# Designing a nanobody against quinol monooxygenase YgiN

The target was quinol monooxygenase YgiN from Burkholderiaceae.

Target sequence: MQAKIAVIGTLRISPQQVRKVIPHLRTLIEASRLHEGCIAYDVAEDCFEPGVIRVSEIWNDRECLESHISHPDVQPWHAALRSFDVLESRYVVLEVSGANVI

Starting nanobody, numbered sequentially along the chain: QVQLQESGGGSVQAGGSLRLSCVASGSSISSYDMDWYRQAPGKQRELVAGISKDGTELYGDFVKGRFTISRDNAKNTVYLQMDSLKPEDTAVYYCAAIKFLLALGPETYWGHGTQVTVSS

Backbone model:
């Protein structure tokens, strides 16, 4: 069985800037979902903590994740992020031994 | 983990020039985007200039061609040449190294800052 990759992350932006960052996030998400091996790419605002953005990604394998990270389509997001106050960025990459559809 | 140390700040008359240096240790800057920020008392920190790992430069609107960022990966150093300085440029200048281990979230490492004072 091929191992799957899950990514769980937190991005904290100044609460006053969240509305301005959303269009750039949408562009990143739409591009990322088309990248080879992307099973899920979900980004949501935390409903309790203003400025906190939660990230969930599922990738076919590590090669797909690494290709995504270096893909030219992510560069506009990197450029845009320089205009915002990133207060915290934290993530975990998990190798999963199996997944069952129920 | 990269550590950054700025130098080259000081006092200068309006119209003068300064060259800031940021020396990195602990890691090569070849894998980082490198930025200069500044912060005056009571103001928010603002981007002055950035240079990506591929050499692409960007500048804050207020720079208007007066400053030039450059990097020397062999010396593990990034520079900010500041010409035609104005009293409004008075601030603490910070070097930052940015790495994206994931597409969405950056890791940012900050220097300690160097004071630039421009008197009229």
């Amino acid at each position: 069985m091929q191992a799957k990759i899950a990514v769980i992350g937190t991005l904290r932006i100044s609460p006053q800037q969240v509305r301005k960052v959303i269009p750039h996030l949408r562009t990143l998400i739409e591009a990322s979902r088309l990248h080879e091996g992307c099973i899920a790419y979900d980004v949501a605002e935390d409903c309790f903590e203003p400025g906190v953005i939660r990230v969930s990604e599922i990738w076919n394998d590590r090669e797909c994740l690494e290709s995504h990270i270096s893909h030219p389509d992510v560069q506009p997001w990197h450029a845009a992020l320089r205009s915002f106050d990133v207060l915290e960025s934290r993530y975990v990459v998990l190798e999963v031994s199996g997944a069952n559809v129920i | 983990q990269v550590q950054l140390q700025e130098s080259g700040g000081g006092s200068v008359q309006a119209g003068g020039s300064l060259r800031l240096s940021c020396v990195a240790s602990g890691s090569s800057i070849s894998s980082y985007d490198m930025d200069w920020y500044r912060q005056a008392p009571g103001k928010q920190r603002e981007l002055v200039a950035g240079i990506s790992k591929d050499g692409t430069e960007l500048y804050g609107d207020f720079v208007k061609g007066r400053f030039t960022i450059s990097r020397d990966n062999a010396k593990n150093t990034v520079y900010l040449q500041m010409d035609s300085l104005k009293p409004e440029d008075t601030a603490v200048y910070y070097c930052a190294a940015i790495k994206f281990l994931l597409a969405l979230g950056p890791e940012t490492y900050w220097g300690h800052g160097t004071q630039v004072t421009v008197s009229s």

All structures and outcomes here were predicted by computation, and none was measured in the laboratory.

## Round 1: D33Y/L104P

When D33Y/L104P was introduced, the predicted complex was weaker than that of the starting design, the first template. The mutations removed a negative charge from CDR1 and constrained the CDR3 backbone. Neither design could be placed reliably on the target, so contacts offered no explanation.

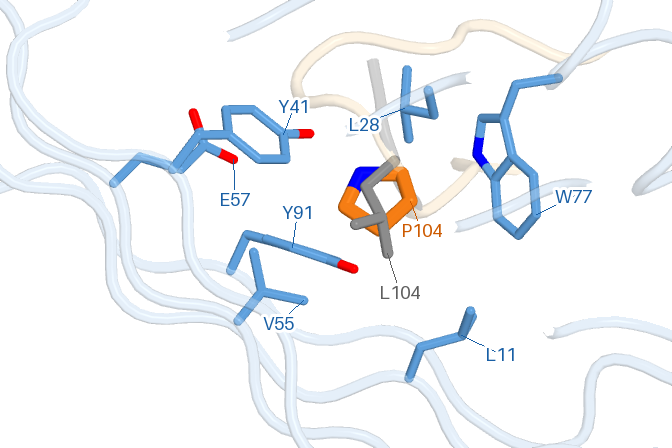
L104P near target L11, L28, V55 and W77, with the old side chain gray, the new one orange and target residues blue. Throughout, dashed lines are the polar contacts of just the one model drawn; the description keeps to bonds found in a majority of the models.

## Round 2: D35W/L101M/L102F

Carrying D35W/L101M/L102F, the binder was predicted to bind worse than the template. A CDR1 acid became a bulky aromatic, and two CDR3 leucines became other hydrophobic residues. The binding geometry remained uncertain, and no one mutation could be blamed.

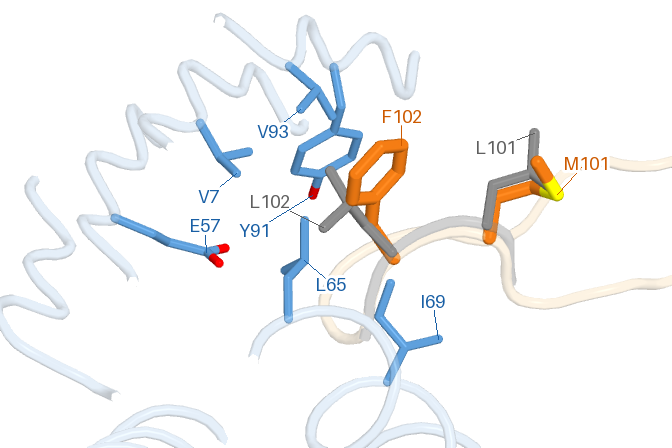
L101M and L102F near target L65, I69, Y91 and V93.

## Round 3: F100Y/L102S

Against the target, the F100Y/L102S variant performed on par with the template in the prediction. Both mutations made CDR3 more polar, but no dependable pose emerged to show what either hydroxyl did.

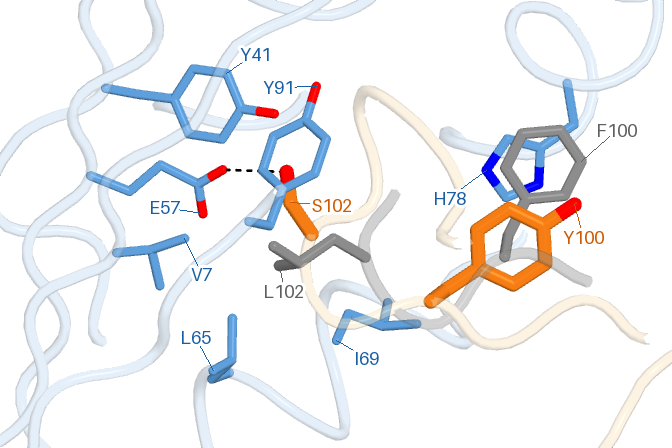
F100Y and L102S near target L65, I69, H78 and Y91.

## Round 4: I51V

With I51V, the modelled complex was about as strong as before. Trimming one carbon from this CDR2 side chain left the nanobody's placement unresolved.

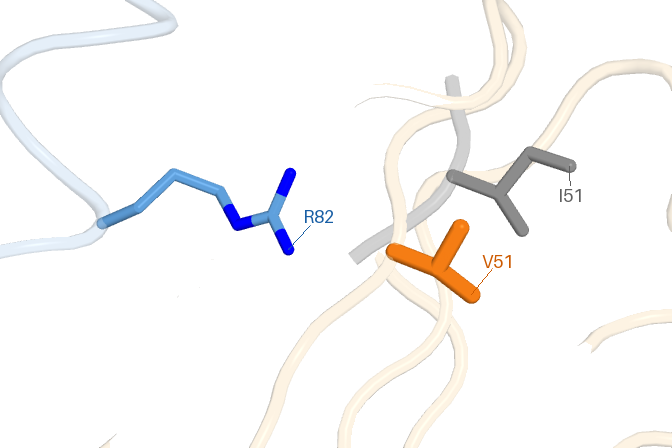
I51V with target R82.

## Round 5: P106N

Carrying P106N, the binder was expected to bind much like the template. Asparagine gave CDR3 more backbone freedom and a polar side chain, but there were still no trustworthy contacts to compare.

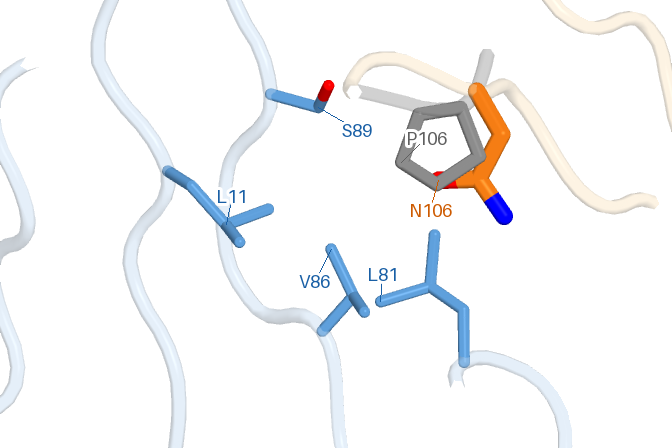
P106N near target L11, L81, V86 and S89.

## Round 6: L104F

Against the target, the L104F variant was predicted to outperform the template, and it replaced it. A credible pose now appeared. In CDR3, F104 nestled against target L11, L25, L28, V43 and V55, and its backbone hydrogen-bonded to target W77.

These aliphatic residues formed a hydrophobic pocket between helix and strand. The broad, flat ring probably filled it better than leucine had, anchoring the loop.

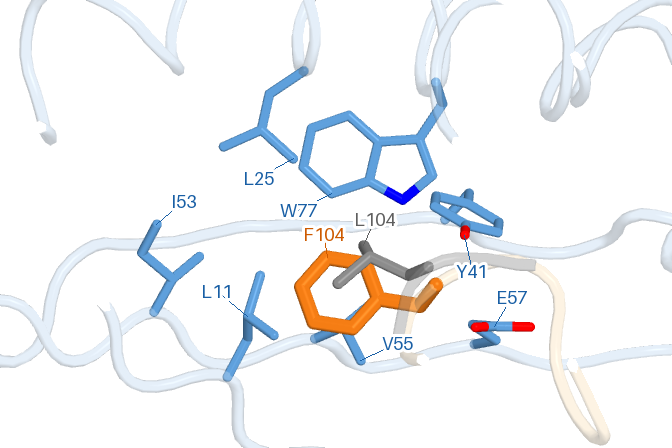
L104F among target L11, L25, V55 and W77.

## Round 7: G105S

When G105S was introduced, the computed complex was weaker. G105, next to the CDR3 anchor, had only grazed target strand residues S89 and Y91, yet with serine the pose became unreliable. The loop may have needed glycine's flexibility, or lacked room for a side chain there.

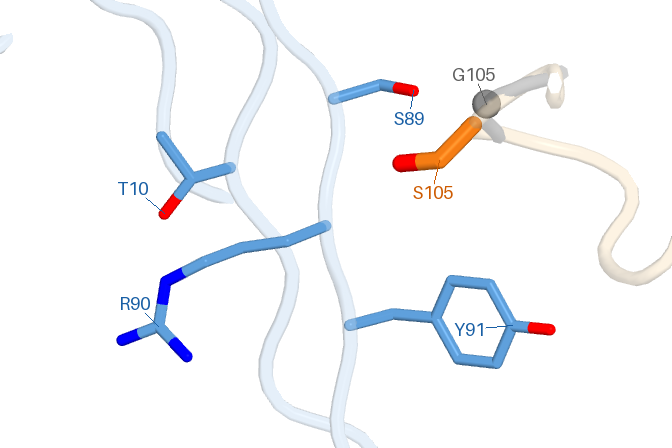
G105S beside target T10, S89, R90 and Y91.

## Round 8: G50Q/F104I

Carrying G50Q/F104I, the binder was predicted to bind worse than the template. G50 in CDR2 had lightly brushed target R82 and F104 had occupied the pocket, whereas the variant had no clear placement. Isoleucine may have fitted the pocket poorly, but glutamine could also have crowded target R82, and the round did not separate the two.

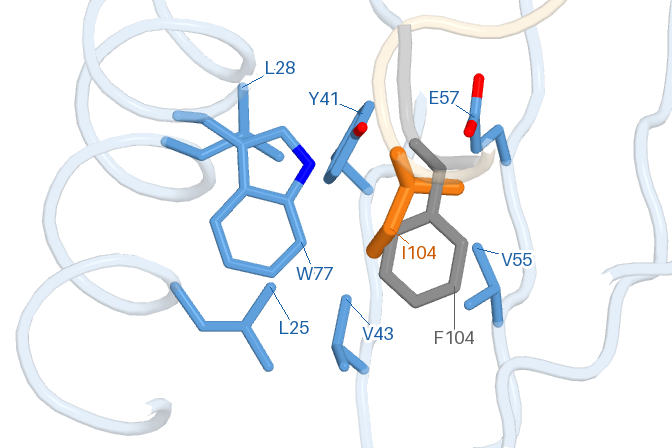
F104I among target L25, L28, V43, V55 and W77.

## Round 9: D33Y/I51L/L102S

Against the target, the D33Y/I51L/L102S variant did better in the prediction and became the template. In CDR1, Y33 lay against target R82, which D33 had hardly reached; an aromatic face suits arginine's long chain and flat tip. L51 in CDR2 stayed as marginal to that arginine as I51 had been. In CDR3, S102 kept leucine's contact with target Y91 but gave up target L65 and V93.

Elsewhere, binder S52 gained a hydrogen bond to target R82, binder F104 reached target I53 and binder P106 met target S89, while binder F100 left target L81. No single mutation could be credited. D33Y and L102S had each appeared earlier in combinations that brought no gain, before F104 was present.

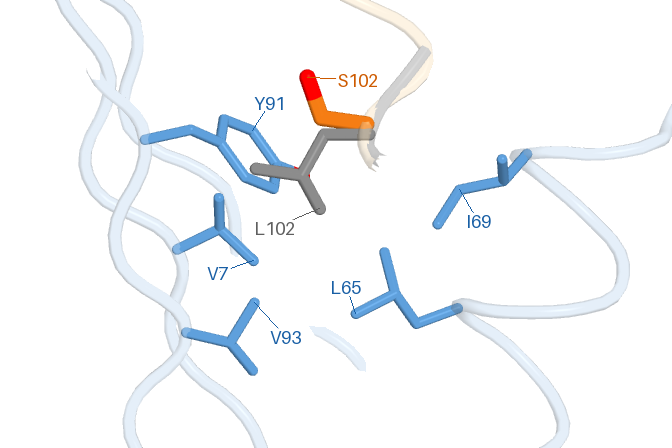
L102S near target L65, I69, Y91 and V93.

## Round 10: L58M/A103N

When L58M/A103N was introduced, the predicted complex was tighter, and both mutations were carried forward. In CDR2, L58 had only skimmed target R82, whereas M58 rested on target A79.

In CDR3, A103 had sat against target H68 and V74, with backbone hydrogen bonds to target W77 and H78. N103 hydrogen-bonded to both histidines, lay against target V74 and W77, and kept the backbone bond to the tryptophan. A small amide plausibly suited this partly polar site, though its effect was not isolated from that of M58.

Binder Y33 also gained packing and a hydrogen bond with target H78, and binder F100 regained target L81. Lost were the binder R45 salt bridge to target D85, the binder S52 bond to target R82 and the binder F104 contact with target I53.

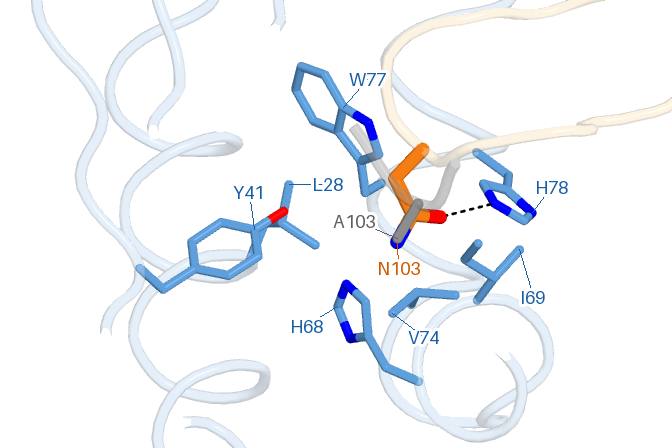
A103N among target H68, V74, W77 and H78.

## Round 11: F100L

Carrying F100L, the binder was predicted to bind far worse than the template. In CDR3, F100 had covered target H78, L81 and R82 along one helix, and with leucine no reliable pose remained. Hydrophobicity alone was apparently insufficient, perhaps because histidine and arginine pair well with a flat ring.

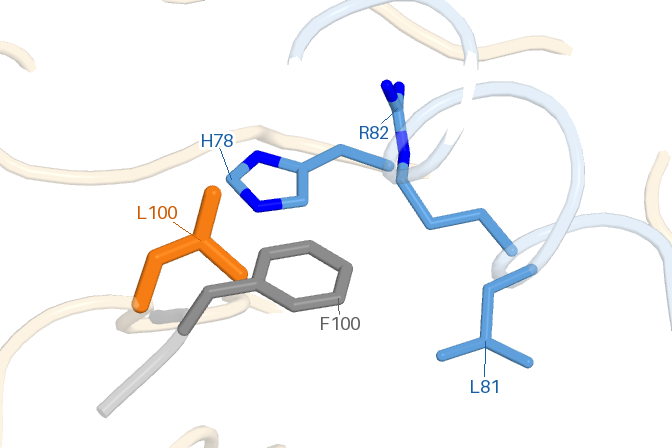
F100L laid onto the earlier design's pose, with target H78, L81 and R82.

## Round 12: P106L

Against the target, the P106L variant was computed to perform better, and it became the template. L106 in CDR3 kept proline's contact with target L81 and added a backbone hydrogen bond to target S89. Replacing proline frees a backbone NH, which may have helped the loop meet that strand. Asparagine had brought no gain in round 5, so the benefit probably also depended on a hydrophobic side chain or an already anchored loop.

Framework Q44 gained hydrogen bonds to target S14 and Q16, and binder S52 recovered its bond to target R82. Binder Y33 lost target H78, and binder M58 left target A79.

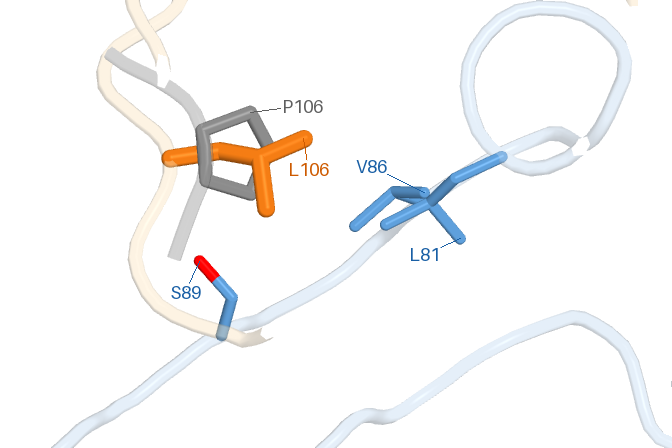
P106L near target L81, V86 and S89.

## Round 13: F104D

When F104D was introduced, the modelled complex was far weaker. F104 had been enclosed by target L11, L25, L28, V55 and W77, with a backbone-to-backbone hydrogen bond to target R90. Of that packing, D104 retained only target V55, and its backbone bonded to target S89 instead.

Its carboxylate also lay near target E57. Underfilling a hydrophobic pocket while bringing like charges together probably explained the loss, despite binder M58 returning to target A79.

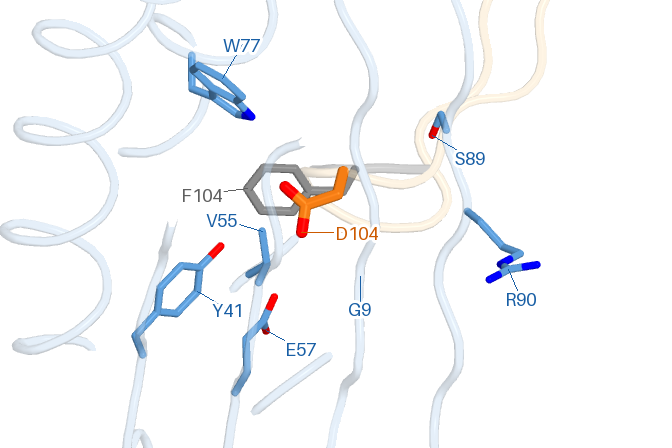
D104 replacing F104 near target V55, E57, W77, S89 and R90.

## Round 14: F100V

Carrying F100V, the binder was expected to bind far worse than the template. F100 had spanned target H78 and R82, but valine reached only the histidine. Binder Q44 also lost its bonds to target S14 and Q16, and binder N103 lost target V74, suggesting that the ring had helped seat the wider interface.

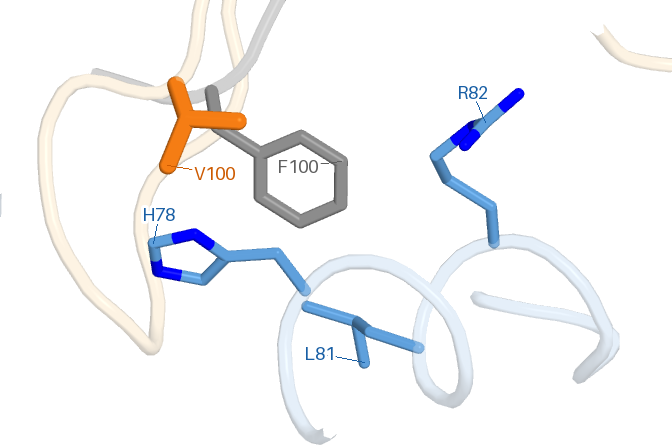
F100V beside target H78, L81 and R82.

## Round 15: F100L

Against the target, the F100L variant, now on the template containing L106, performed worse in the prediction. Like valine, leucine kept target H78 and lost target R82. Binder N103 lost target V74, and binder F104 lost its backbone bond to target R90. A pose survived this time, unlike in round 11, but leucine again seemed unable to cover the helix as the ring did.

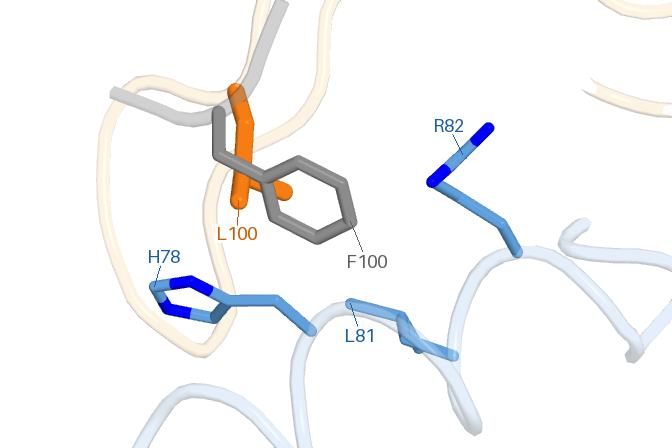
F100L with target H78, L81 and R82.

## Round 16: D35Y/G50Y/F100H

When D35Y/G50Y/F100H was introduced, the predicted complex was far weaker, and its geometry became uncertain. All three positions had faced target R82: D35 in CDR1 formed a salt bridge, G50 lay at the edge of contact, and F100 rested on it and on target H78. Losing the charge pair, adding bulk at the glycine or using a smaller, more polar ring could each have contributed.

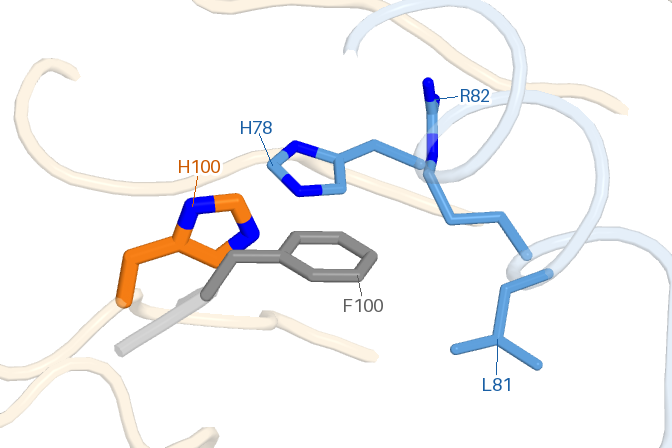
F100H laid onto the earlier design's pose, with target H78, L81 and R82.

## Round 17: S102M

Carrying S102M, the binder was predicted to bind worse than the template. Serine had touched only target Y91, while methionine extended to target L65 and I69 as well. Binder M58, F100 and L101 also picked up target A79, L81 and S89, respectively.

However, framework Q44 lost its bonds to target S14 and Q16, and framework L47 left target S83. The longer side chain may have shifted the nanobody, gaining local packing at the framework's expense.

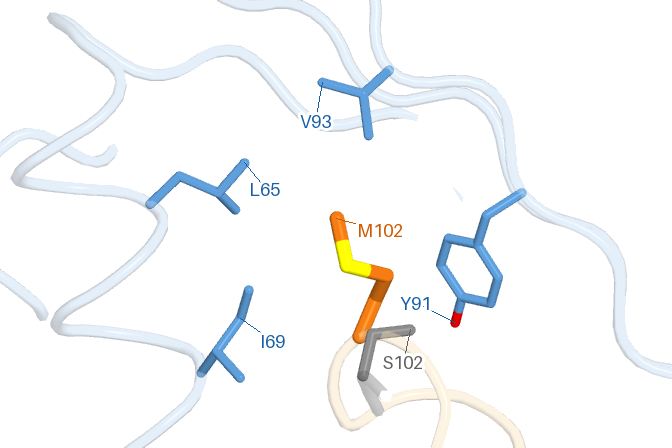
S102M near target L65, I69, Y91 and V93.

## What the predictions favor against YgiN

The best design was the round 12 template, D33Y/I51L/L58M/L102S/A103N/L104F/P106L. It was predicted to bind far better than the start, with moderate confidence in its interface.

Final sequence: QVQLQESGGGSVQAGGSLRLSCVASGSSISSYYMDWYRQAPGKQRELVAGLSKDGTEMYGDFVKGRFTISRDNAKNTVYLQMDSLKPEDTAVYYCAAIKFLSNFGLETYWGHGTQVTVSS

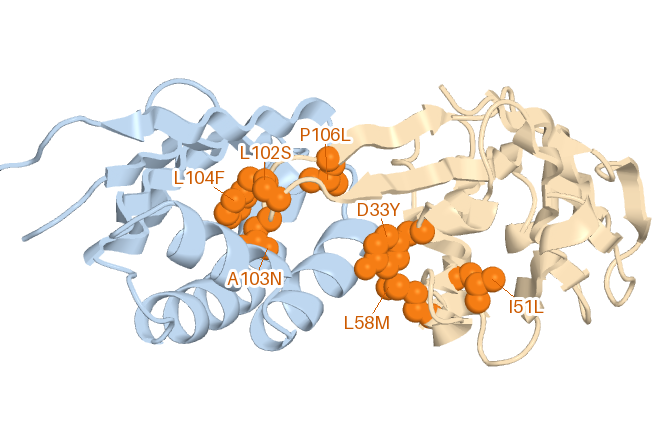
The final complex, with the target pale blue, the binder pale orange and side chains that differ from the start as orange spheres.

The predictions favored two CDR3 phenylalanines most clearly: F104 in the pocket of target L11, L25, L28, V55 and W77, and F100 across target H78 and R82. Around them, they favored glycine at binder 105 and leucine at 106, against target L81 with its backbone bonded to target S89. A small S102 beside target Y91 and an N103 amide between target H68 and H78 also fitted, though both arrived alongside other mutations.

Target R82 was the other hub, with a salt bridge from binder D35, packing from binder Y33 and M58, a hydrogen bond from binder S52 and another to its backbone from framework Y37. Framework Q44 bonded to target S14 and Q16, framework R45 paired with target D85, and framework L47 rested on target S83.

The predictions argued against an acid at binder 104, aliphatic replacements at 100, serine at 105 and methionine at 102. Larger residues at binder 35 and 50 also fared poorly, but were tried only in combination.